The starting design is a 68-residue minibinder that lays two helices against a putative MarR family transcriptional regulator from Pseudomonadaceae.

Target: MEAFFFGYQAFTSKPDEILARRGLSRVHHRILFFIAKYPGLSVKQLLGYLGVTKQALNTPLRQLIEMKLVESVAASDDKRKRLLGFTAEGAKLEQALRREQARLLRRAFGEAGADAVQGWLAVNQALCTARQNDTDD

Starting design: GAEEILEAMFEVGVDVLLTGMNYAELMKANEGDDSEEAKARDEEAMKLSNEADAEFEKLLKAYKKALQ

Binder helix 1 runs across target F33, F34, L105 and F109, with polar links to target R30, K37 and R98. Helix 2 reaches from target Y49 to the helical stretch between A114 and Q132. All structures and binding outcomes here are computed, not measured.

## Round 1: V14F

What happens when V14F puts an aromatic ring on helix 1?

Result: The change is expected to reduce affinity. Valine fits against target R98, Q101 and A102, whereas phenylalanine cannot be placed reliably, perhaps for lack of room.

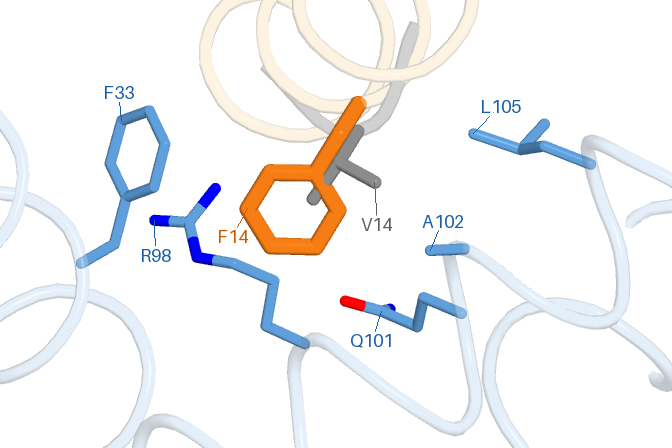
V14F near target R98, Q101 and A102, with the old side chain gray, the new one orange and target residues blue. The close-ups each come from a single predicted structure, whose polar contacts are dashed; the text follows the consensus of the predictions, so the two can differ.

## Round 2: T19S

Does removing a methyl group through T19S matter?

Result: Predicted binding is about the same, so the starting design stays. Threonine rests on target F33, which serine only grazes. Contacts also shift elsewhere and may compensate.

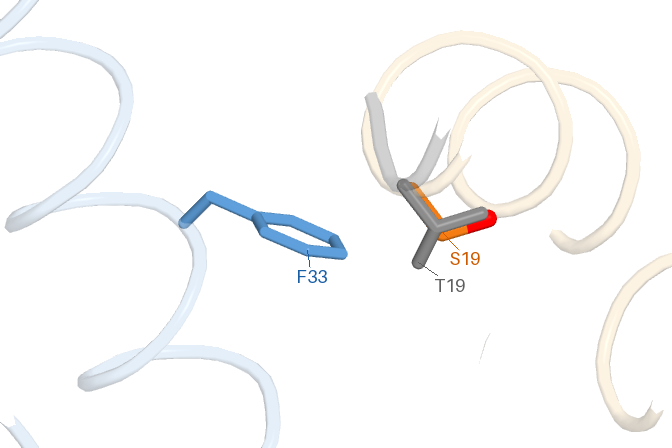
T19S beside target F33.

## Round 3: E44L

How does helix 2 respond when E44L trades charge for hydrocarbon?

Result: The modelled interface improves, making this the running best. Both side chains lie against target Y49, but nonpolar leucine probably suits that ring better than a carboxylate, which prefers water.

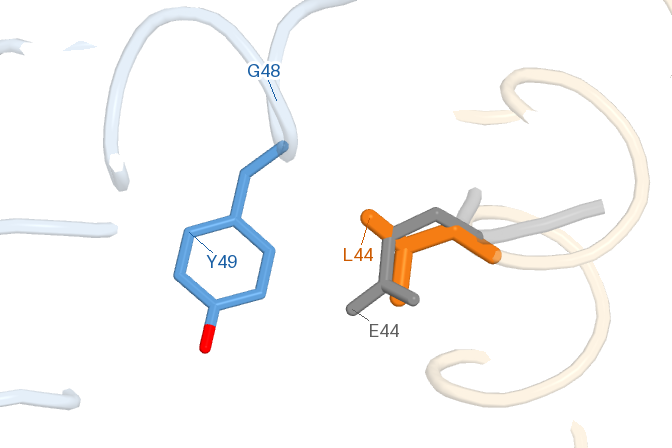
E44L beside target G48 and Y49.

## Round 4: L18M

What does the unbranched side chain of L18M do?

Result: It is predicted to boost binding and is kept. Leucine touches target F11 and F33; methionine retains F33 and exchanges F11 for H29 and Q101. Its flexibility may let it follow this surface more closely.

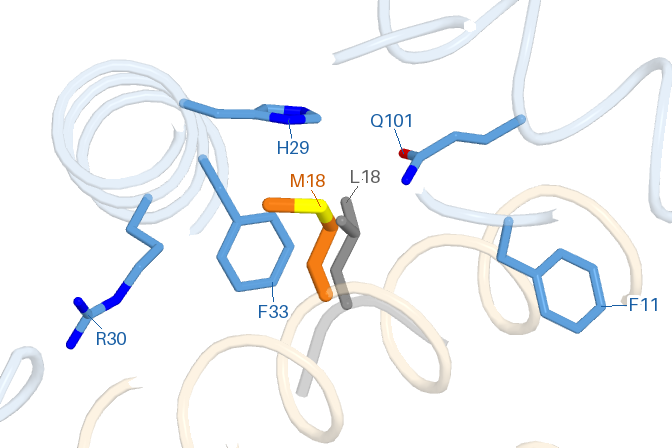
L18M among target F11, H29, F33 and Q101.

## Round 5: D53M

What follows when D53M replaces a short acid on helix 2?

Result: The design is more likely to bind, by the model, and becomes the running best. Aspartate has no lasting partner, while methionine reaches target L121 and Q125, plausibly burying more nonpolar surface.

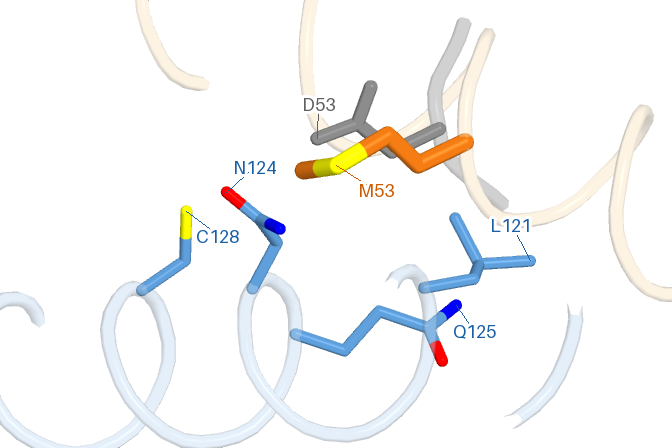
D53M near target L121, N124, Q125 and C128.

## Round 6: D15R

How does the charge reversal D15R fare?

Result: The modelled interface deteriorates, and D15 stays. Aspartate forms salt bridges with target K37 and R98. Arginine still touches target F33, but loses both bridges and brings its positive charge close to K37, where repulsion is likely.

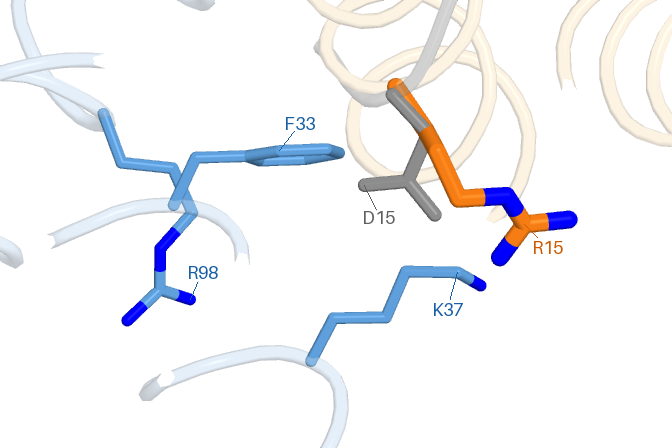
D15R near target F33, K37 and R98.

## Round 7: F10R+Y23E

What if F10R+Y23E turns two aromatic residues into charged ones?

Result: The pair is predicted to diminish binding and is dropped. Binder R10 loses the phenylalanine's contact with target L105 and sits near the like-charged target R106. Binder E23 replaces a hydrogen bond to target R131 with a salt bridge. Repulsion at position 10 is a plausible cause, though neither change is tested alone.

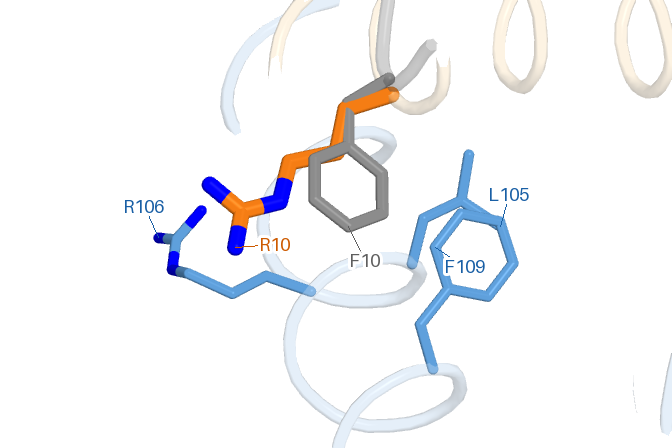
F10R near target L105, R106 and F109.

## Round 8: D15M+E57D

Where does D15M+E57D lead, removing one acid and shortening another?

Result: These changes are expected to reduce affinity, and neither is kept. Methionine preserves contact with target F33 but cannot form the salt bridges to K37 and R98. Binder position 57 touches target L121 either way, so suspicion falls on the lost charge at position 15.

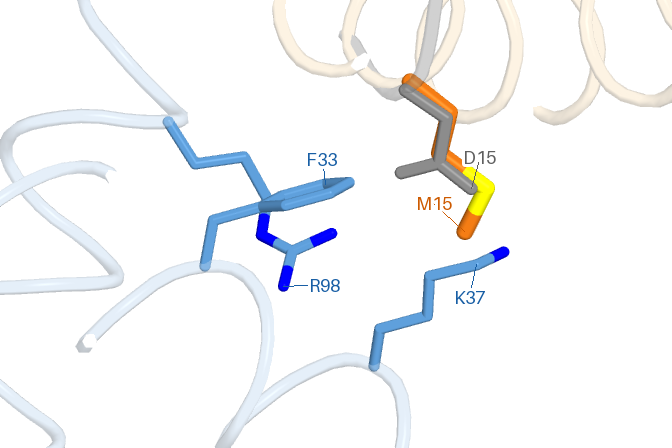
D15M near target F33, K37 and R98.

## Round 9: F10D+L17I

What comes of F10D+L17I, which pairs a new acid with a leucine isomer?

Result: Expected affinity hardly moves, and the running best stands. Aspartate gives up target L105 and F109 but touches A102 and forms a salt bridge with R106. Isoleucine, like leucine, meets target F11 and L105. The new attraction may offset lost packing, or the ring may contribute little.

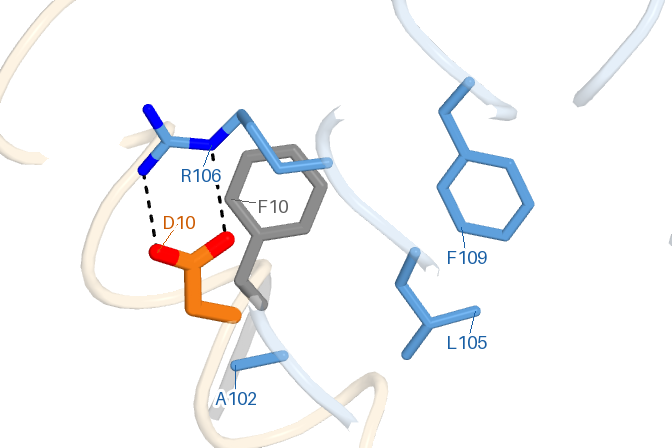
F10D near target A102, L105, R106 and F109.

## Round 10: M18L+N22W

How does helix 1 take M18L+N22W, restoring leucine and adding tryptophan?

Result: The modelled interface deteriorates sharply, and the pair is discarded. Binder position 18 loses target H29 and Q101. Tryptophan lies against target R30, F34 and Y49 without asparagine's hydrogen bonds to R30 and the Y49 backbone. Undoing round 4 probably explains part of the drop, and the missing bonds may add to it.

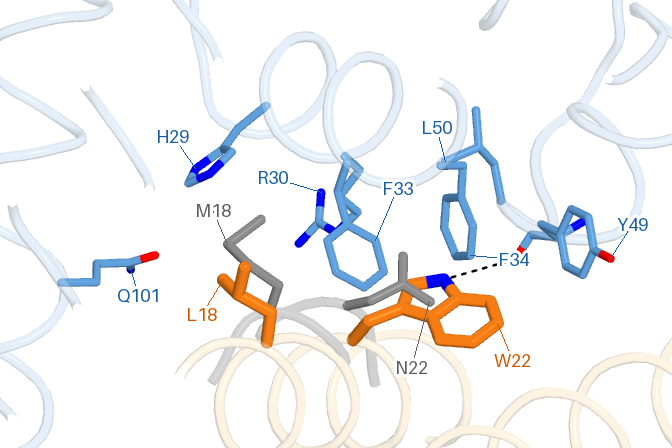
M18L+N22W among target H29, R30, F33, F34, Y49 and Q101.

## Round 11: F10A

What happens when F10A cuts the ring back to a methyl group?

Result: This is expected to enhance affinity, and it joins the running best. Alanine loses target F109, keeps L105 and R106, and adds A102. Nearby, binder L6 gains target R106 and G110, and binder E11 gains a backbone hydrogen bond to target R98, although a few other contacts lapse. A smaller residue may let this end of the helix settle more comfortably.

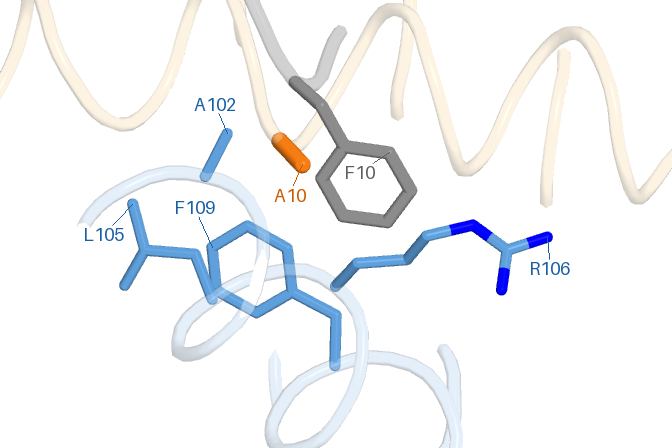
F10A near target A102, L105, R106 and F109.

## Round 12: N50Q

Does lengthening an amide through N50Q make a difference?

Result: The modelled interface is about as good as before, so the change is not adopted. Glutamine reaches target C128, where asparagine has no stable contact. An added contact need not bring a predicted gain.

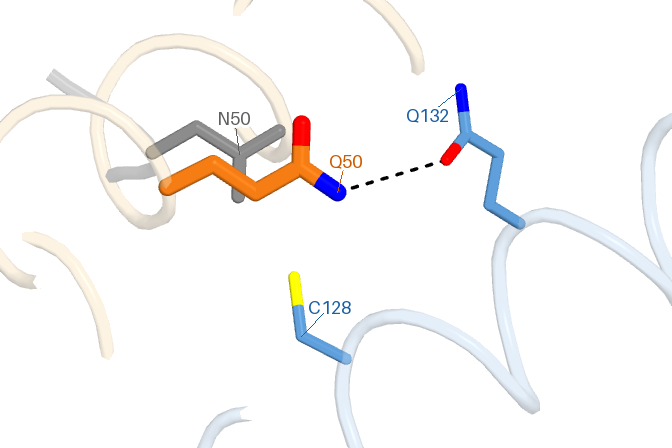
N50Q near target C128 and Q132.

## Round 13: M9Y

How does M9Y fare, placing a ring early in helix 1?

Result: By the model, the design is less likely to bind, and M9 remains. Tyrosine keeps target F109 and adds V117, but binder L6 loses target F109, binder A10 loses target A102, and binder E11 loses its backbone hydrogen bond. The rigid ring may push its neighbors out of position.

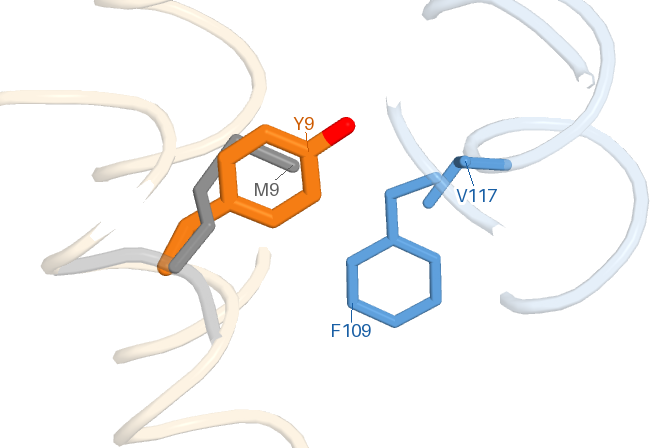
M9Y beside target F109 and V117.

## Round 14: E57D

What does E57D do on its own?

Result: Predicted binding holds level, and E57 stays. Either acid touches target L121. This supports D15M as the costly change in round 8, although the running best has since changed at position 10.

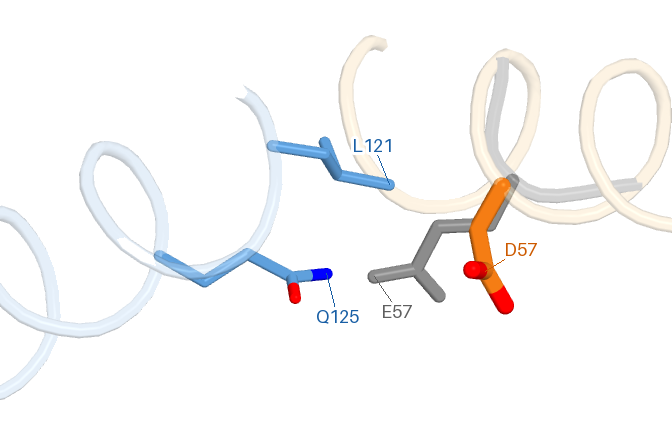
E57D near target L121 and Q125.

## Round 15: L48A

What is the effect of trimming a helix 2 side chain with L48A?

Result: Expected affinity is essentially unchanged, and leucine is retained. Alanine loses target F34 but still meets Y49, suggesting that the extra reach matters little here.

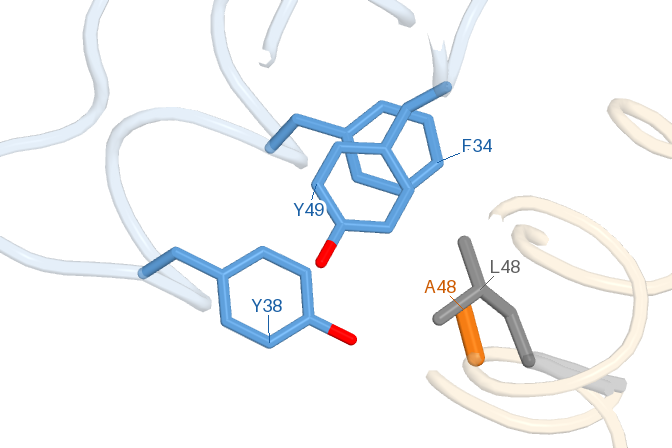
L48A near target F34, Y38 and Y49.

## Round 16: L26V+N50Q

What happens when L26V+N50Q alters both helices at once?

Result: Together the changes are predicted to boost binding, and both enter the running best. Valine, like leucine, sits against G51 in a target loop, while binder Q50 and M46 both gain target C128. Since N50Q alone makes little difference, the gain appears to need L26V, by itself or in combination. Valine's contacts do not show why.

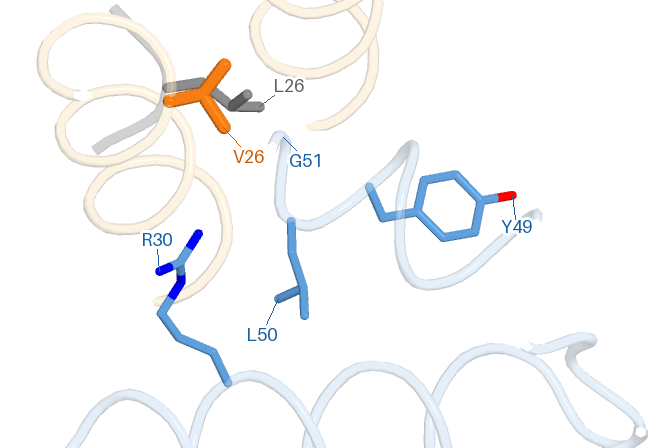
L26V near target R30, Y49, L50 and G51.

## Round 17: N22E+Y63L

How does N22E+Y63L play out, adding a charge and removing a ring?

Result: The pair is expected to reduce affinity and is set aside. Glutamate forms a salt bridge with target R30 but lacks asparagine's hydrogen bond to the target Y49 backbone. Leucine scarcely reaches target A114, on which tyrosine rests. Either loss could be responsible.

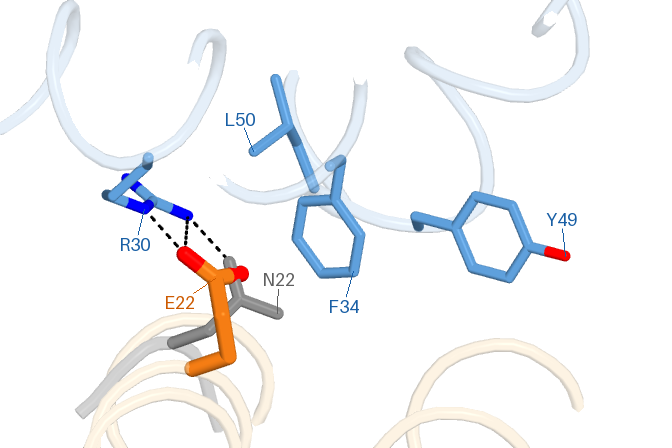
N22E near target R30, F34 and Y49.

## Round 18: A29T

Does the larger, more polar side chain of A29T register?

Result: The design is about as likely to bind, by the model, so alanine stays. Both residues merely brush target G51, consistent with a peripheral position.

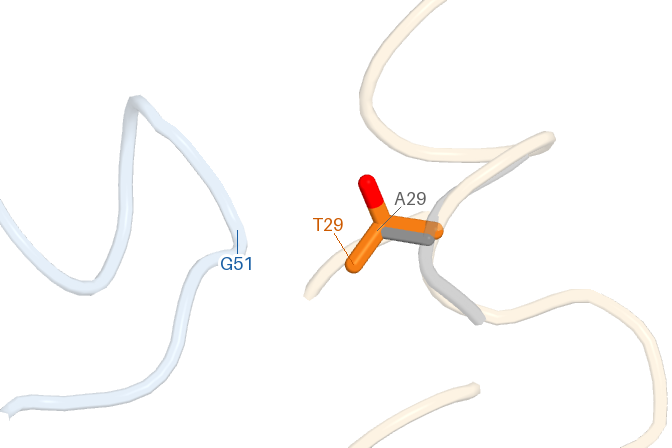
A29T beside target G51.

## Round 19: A8E

What does an extra negative charge from A8E do?

Result: Predicted affinity stays much the same, and the change is left out. Neither residue makes sustained contact with the target, so the charge has no evident partner.

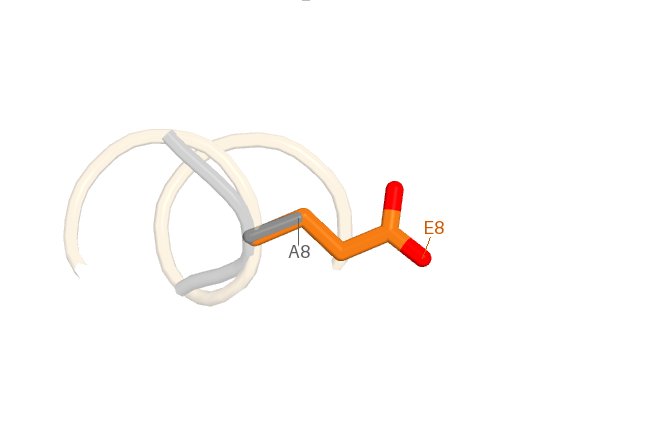
A8E, with no target residue close enough to be drawn.

## What the target wants

The best design overall carries F10A+L18M+L26V+E44L+N50Q+D53M. Its interface is predicted with confidence, and by the model it is far more likely to bind than the start.

Final design: GAEEILEAMAEVGVDVLMTGMNYAEVMKANEGDDSEEAKARDELAMKLSQEAMAEFEKLLKAYKKALQ

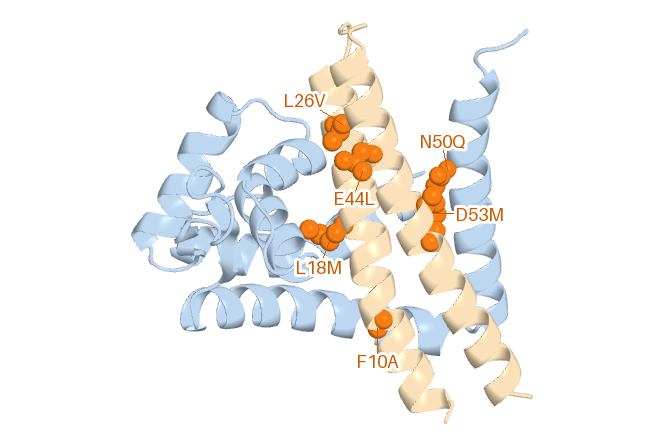
The final complex, with the target pale blue, the binder pale orange and side chains that differ from the start as orange spheres.

On binder helix 1, the predictions favor compact residues facing the target helix from R98 to R106: alanine at position 10 and valine at 14. They favor an acid at 15, bridging target K37 and R98, and flexible methionine at 18, against target H29 and F33. Asparagine at 22 appears worth keeping for its hydrogen bonds to target R30 and Y49, though its replacements are tested only in pairs.

On helix 2, the predictions prefer nonpolar side chains to acids at two sites: leucine at 44, on target Y49, and methionine at 53, along target L121 to C128. Glutamine at 50 is favored in company with valine at 26, while binder positions 8, 19, 29, 48 and 57 tolerate the substitutions tried.

The predictions argue against bulky rings at binder positions 9 and 14, against losing the negative charge at 15 and, less certainly, against a positive charge at 10 or a replacement for asparagine at 22.